The binder covers a highly charged surface of an adenylate/guanylate cyclase catalytic domain protein from Leptospira interrogans. Glutamates and lysines dominate this patch, which is built from helices and neighbouring loops. The binder is an antibody Fv, numbered sequentially along each chain. All structures and outcomes here are model predictions that no experiment has checked.

Target sequence: MIPSFWNLEIGIGINTGSVILGTVGSERRIDTTVIGDAVDLSSGLRSLTALYKSKILISHHTYLRLHRMSEIGIRMIDSVILKERDQAVDIYEVIESDPESIKEFKLKTLELLSQGILEYKSKRFDEAAKIFRQLYREEPKDFISMIYLKRCKLYSSKPPDENWDGVFRFQTK

Starting design: VH: QVQLQQSRAELARPGASVKMSCKASGYTFTESLIQWVKQRPGQALEWIGYIIPNFGKTKNNQKFKDKATLTADKSSSTAYMQLSSLTSDDSAVYYCARRQGREGYWGQGTTLTVSS VL: DIVLTQSPAILSVTPGDSVSLSCRASQSVDTYLHWYQQRSHESPRLLITYASTLASGIPSRFSGNGSGTDFTLNINSVETEDFGMYFCQQLVTAPLTFGGGTKLEIK

Each step mutates the running best, initially the starting design, and is judged against it.

## Step 1: Light-chain loops L2 and L3

What happens with light-chain Y50M/L91V/L96F?

Result: The combination is predicted to be severely damaging and is dropped. Light-chain Y50 hydrogen-bonds to target S101 and E139, L91 makes backbone hydrogen bonds with target E100 and S101, and L96 lies against target E100. Methionine lacks tyrosine's hydroxyl, which may matter, but the variant has no reliable placement to reveal which mutation is responsible.

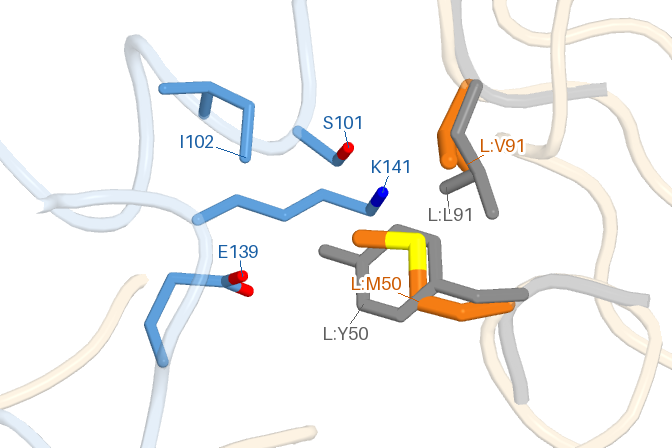
Light-chain L91V/Y50M near target S101, I102, E139 and K141, with old side chains gray, new ones orange and target residues blue. Only one of the repeated predictions is pictured each time, with dashes for its possible hydrogen bonds; only those that persist from model to model count as bonds in the text.

## Step 2: Heavy-chain loops H1 and H3

Is there room for heavy-chain S32Y/G101R?

Result: The calculation strongly disfavors the pair, so the starting design stays. Heavy-chain S32 only grazes target K108, and G101 only grazes target E138. The variant cannot be placed with confidence, perhaps because these small residues leave little space for larger ones.

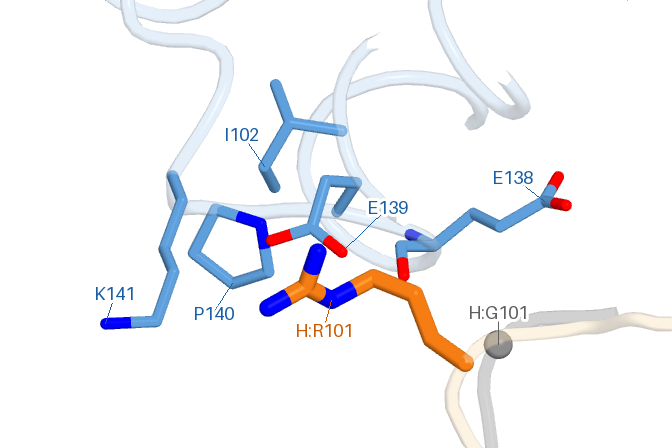
Heavy-chain G101R near target E138, E139, P140 and K141.

## Step 3: Moving an aromatic ring

How does heavy-chain E31W with light-chain Y50N fare?

Result: It is predicted to be very damaging and is set aside. Heavy-chain E31 has little contact with target K108, whereas light-chain Y50 rests on target E139 and hydrogen-bonds to it. Asparagine is polar but may be too short to substitute. With the variant's position uncertain, the tryptophan cannot be cleared either.

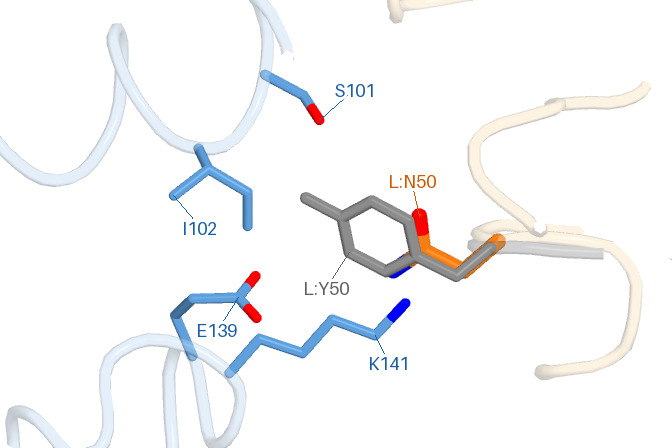
Light-chain Y50N near target S101, I102, E139 and K141.

## Step 4: Charge on the heavy chain

What does heavy-chain E31Y/L33K/Q100R do?

Result: The trio is predicted to be advantageous and becomes the running best. Heavy-chain Y31 lies against target K108 and T109, where the glutamate made scant contact. Heavy-chain K33 trades leucine's packing on target E104 for a hydrogen bond to the target S101 backbone. Heavy-chain R100 keeps the contact with target E138 and adds R137, despite the like charge.

The binder also shifts: heavy-chain F29 reaches target E138, while heavy-chain I52 and F55 leave target L107 and L110. The gain belongs to the whole rearrangement.

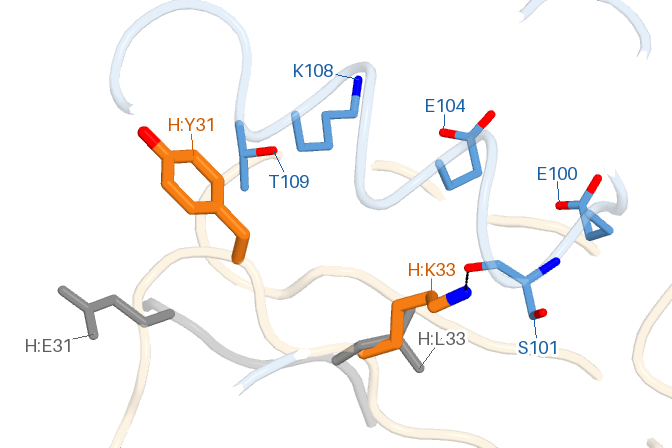
Heavy-chain L33K/E31Y near target S101, E104, K108 and T109.

## Step 5: A hydroxyl and a methylene

Do heavy-chain F29Y and light-chain V92L make a difference?

Result: The calculation disfavors them by a wide margin, and neither is kept. Heavy-chain F29 nestles against target T109, L112, Q134 and E138. Light-chain V92 touches target P99 and bonds backbone to backbone with target E100. Either change could upset a close fit, though no dependable structure emerges to confirm this.

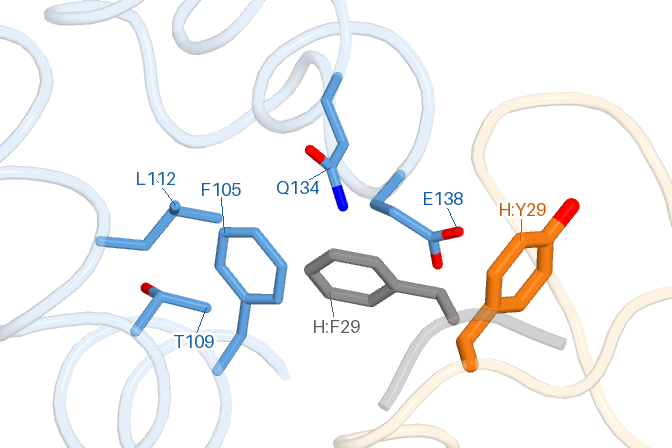
Heavy-chain F29Y near target T109, L112, Q134 and E138.

## Step 6: Polar groups on both chains

What follows from heavy-chain Y50I with light-chain D30N?

Result: Severe damage is predicted, leaving the running best unchanged. Isoleucine cannot reproduce the hydrogen bond from heavy-chain Y50 to target E100. Asparagine removes light-chain D30's like charge near target E9, but also its salt bridge with target K55. The model finds no convincing complex, so the two effects remain entangled.

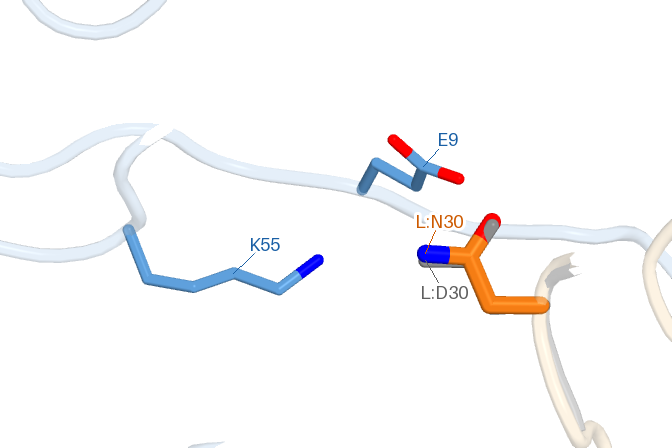
Light-chain D30N near target E9 and K55.

## Step 7: Proline and arginine

How does the interface respond to heavy-chain R100P with light-chain Y50R?

Result: This pair is heavily disfavored by the calculation and discarded. Heavy-chain R100 lies along target R137 and E138, and proline would shorten that contact and constrain the loop. Light-chain Y50 sits against target E139 and K141, so an arginine might attract the first but repel the second. Both ideas are conjecture, since the variant's placement is unresolved.

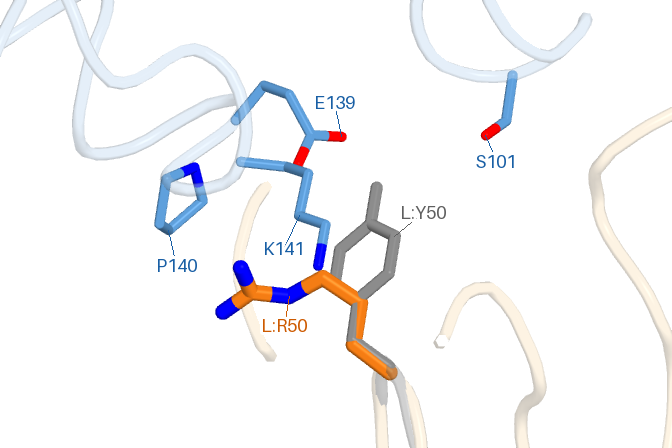
Light-chain Y50R near target S101, E139, P140 and K141.

## Step 8: Position 31 in each chain

What comes of heavy-chain Y31L with light-chain T31D?

Result: The calculation favors the pair, which becomes the running best. Where the tyrosine rested on target K108 and T109, heavy-chain L31 hydrogen-bonds to K108 through its backbone and packs against target L112, Q134 and E138, a patch that heavy-chain F29 vacates. Light-chain D31 turns a hydrogen bond with target K141 into a salt bridge. Heavy-chain K33 also pairs with target E104. Both the new packing and the matched charges plausibly contribute.

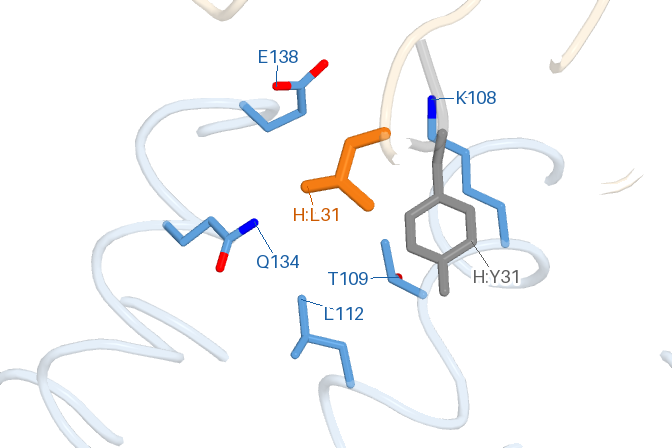
Heavy-chain Y31L near target K108, L112, Q134 and E138.

## Step 9: Glutamine and isoleucine

What is the effect of heavy-chain R100Q with light-chain V92I?

Result: The pair is predicted to be damaging and is not retained. Heavy-chain Q100 removes the like charge beside target R137 and hydrogen-bonds to target R137 and E138, while light-chain I92 keeps valine's contacts. These local changes do not explain the setback. The cost may lie elsewhere: heavy-chain K59 loses its salt bridge with target E100, and light-chain L91 no longer packs against target S101.

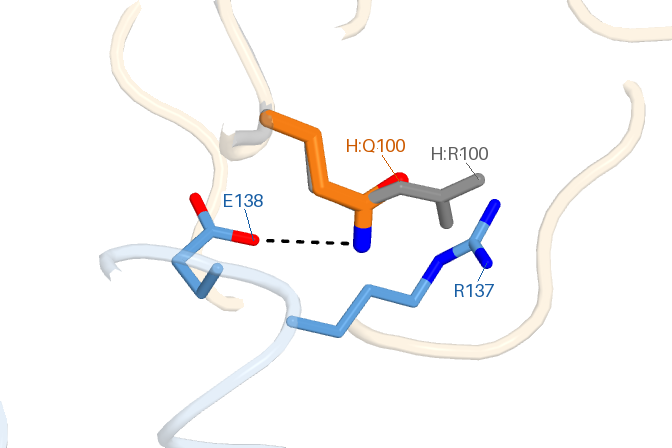
Heavy-chain R100Q near target R137 and E138.

## Step 10: Polar residues in loop L3

How is light-chain V92N/L96R received?

Result: It is disfavored by the calculation, so the step 8 design stands. Light-chain N92 preserves the contacts with target P99 and E100. Light-chain R96 replaces simple packing on target E100 with a salt bridge and touches target S101. However, heavy-chain K59 loses its own bridge to E100, so the new charge pair may be only an exchange.

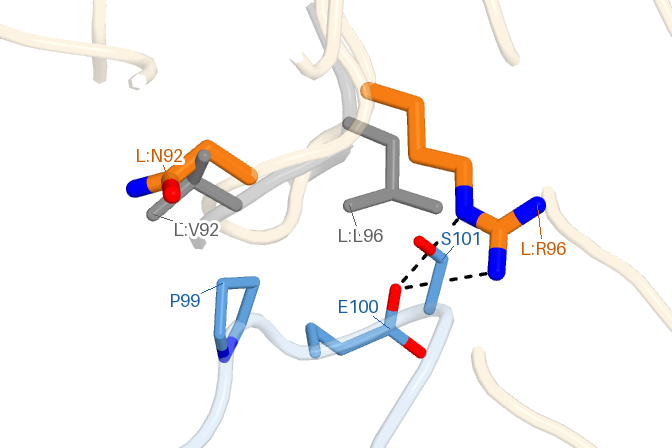
Light-chain V92N/L96R near target P99, E100 and S101.

## Step 11: Relocating a positive charge

What if light-chain L96R comes with heavy-chain K33L?

Result: This pairing is predicted to be advantageous and takes over as the running best. Light-chain R96 again bridges to target E100 and touches S101. Heavy-chain position 33, back to its original leucine, gives up the salt bridge with target E104 and only brushes it, but heavy-chain K57 now supplies that bridge.

Both glutamates thus have positive partners. The contrast with step 10 suggests that the value of light-chain R96 depends on the accompanying mutation.

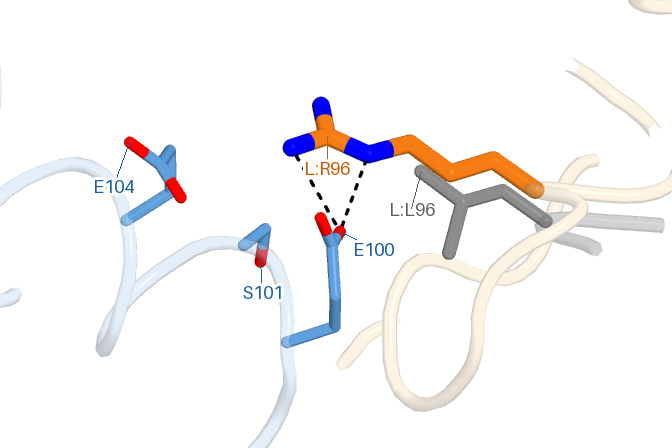
Light-chain L96R near target E100, S101 and E104.

## Step 12: Residues with backbone contacts

What does heavy-chain G101P with light-chain L91F bring?

Result: A strongly damaging effect is predicted, and both are rejected. Heavy-chain G101 now bonds backbone to backbone with target R137 and E138, and proline has no amide hydrogen to donate. Light-chain L91 hydrogen-bonds to and packs against target S101, where a ring could crowd it. No trustworthy model of the complex separates these possibilities.

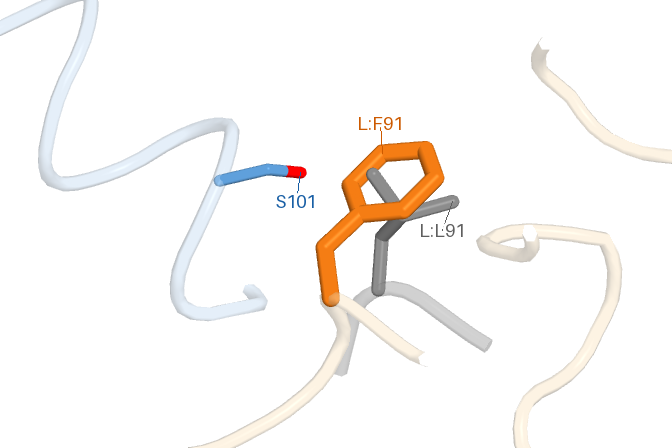
Light-chain L91F near target S101.

## Step 13: The light-chain tyrosines

Can glutamines stand in, as light-chain Y32Q/Y50Q?

Result: The calculation sharply disfavors the swap, and the tyrosines stay. Light-chain Y32 covers target P99, I102 and K141, while Y50 lies against target E139 and K141. Glutamine can hydrogen-bond but offers no broad, flat face, which may be why the variant finds no well-defined position.

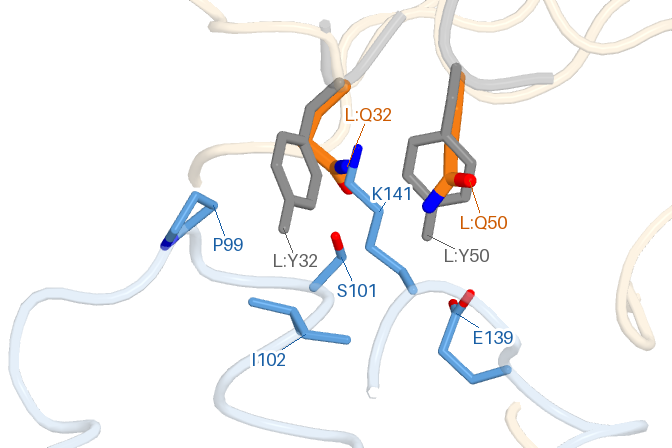
Light-chain Y32Q/Y50Q near target P99, I102, E139 and K141.

## Step 14: One larger, one smaller

What about heavy-chain G101L with light-chain L91A?

Result: These are predicted to be highly damaging and go no further. Leucine may obstruct the heavy-chain backbone's approach to target R137 and E138, consistent with the arginine and proline variants. Alanine would offer target S101 less packing surface than light-chain L91 does. The binder's placement again becomes unreliable, so both reasons are inferred.

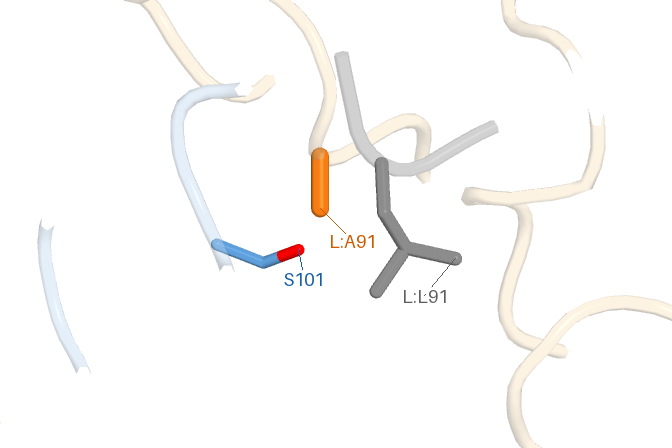
Light-chain L91A near target S101.

## Step 15: Charges in loops L1 and L3

Where does light-chain D30P/A94R lead?

Result: The pair is predicted to be tolerated, with no real change, and the running best stays. Light-chain P30 abandons the salt bridge with target K55 and makes no lasting contact. Light-chain R94 adds a bridge to target E100, which alanine merely touched, and heavy-chain Y50 gains a hydrogen bond to target E104. Gains and losses may cancel. The K55 bridge appears dispensable here, which casts some suspicion on heavy-chain Y50I in step 6.

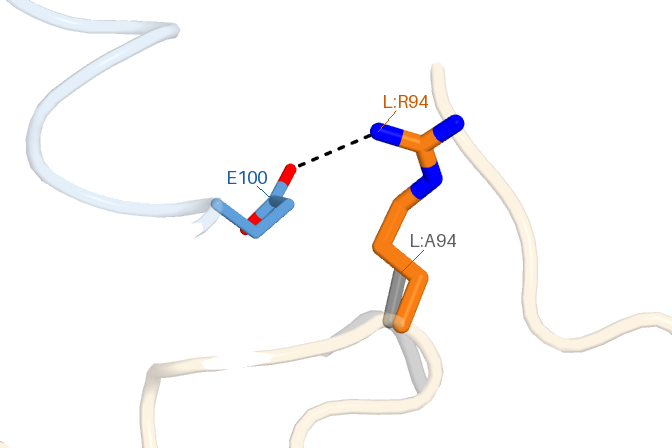
Light-chain A94R near target E100.

## Step 16: Hydrophobic substitutions

How do heavy-chain F55L/R100F and light-chain L91M perform?

Result: The set is disfavored by the calculation and left behind. Heavy-chain L55 keeps target K108 and adds L107, heavy-chain F100 still packs against target R137 and E138, and light-chain M91 retains the contacts with target S101. The losses lie nearby: heavy-chain L31 leaves target L112 and Q134, and heavy-chain G101 loses its backbone bond with target R137. As in step 9, replacing heavy-chain R100 accompanies a setback, though never as the sole mutation.

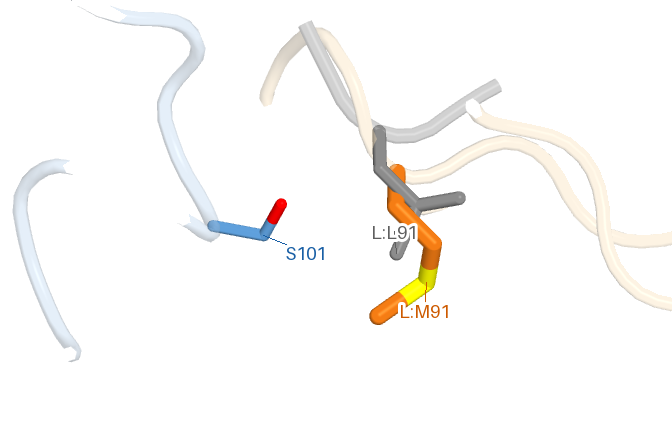
Light-chain L91M near target S101.

## What this target wants

The best design overall comes from step 11 and is strongly favored over the start, with a confidently modelled interface. It carries heavy-chain E31L/Q100R and light-chain T31D/L96R.

Final design: VH: QVQLQQSRAELARPGASVKMSCKASGYTFTLSLIQWVKQRPGQALEWIGYIIPNFGKTKNNQKFKDKATLTADKSSSTAYMQLSSLTSDDSAVYYCARRRGREGYWGQGTTLTVSS VL: DIVLTQSPAILSVTPGDSVSLSCRASQSVDDYLHWYQQRSHESPRLLITYASTLASGIPSRFSGNGSGTDFTLNINSVETEDFGMYFCQQLVTAPRTFGGGTKLEIK

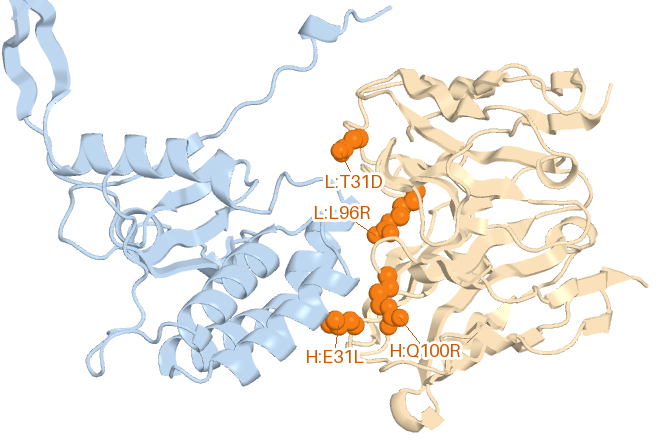
The whole final complex, with the target pale blue, the binder pale orange and side chains that differ from the start as orange spheres.

The predictions favor opposite charges placed across this surface. Light-chain R96 meets target E100, and heavy-chain K57, R98 and R99 meet target E104, E138 and E139, respectively. Among the acidic residues, heavy-chain E103 pairs with target R137 and light-chain D31 with target K141. Arginine appears preferred at heavy-chain 100 despite the nearby target R137.

They also favor close packing: leucine at heavy-chain 31 against target L112 and Q134, tyrosines at light-chain 32 and 50 around target K141, and tyrosine at heavy-chain 50 beside target E100 and E104. Backbone hydrogen bonds come from glycine at heavy-chain 101 and from leucine and valine at light-chain 91 and 92.

The calculations argue against replacing those tyrosines, enlarging heavy-chain G101 or reshaping light-chain 91 and 92, although every such mutation came with others. Light-chain 30 and 94 look more permissive. A new polar contact is not enough by itself, because the predicted benefit seems to depend on the rest of the interface staying engaged.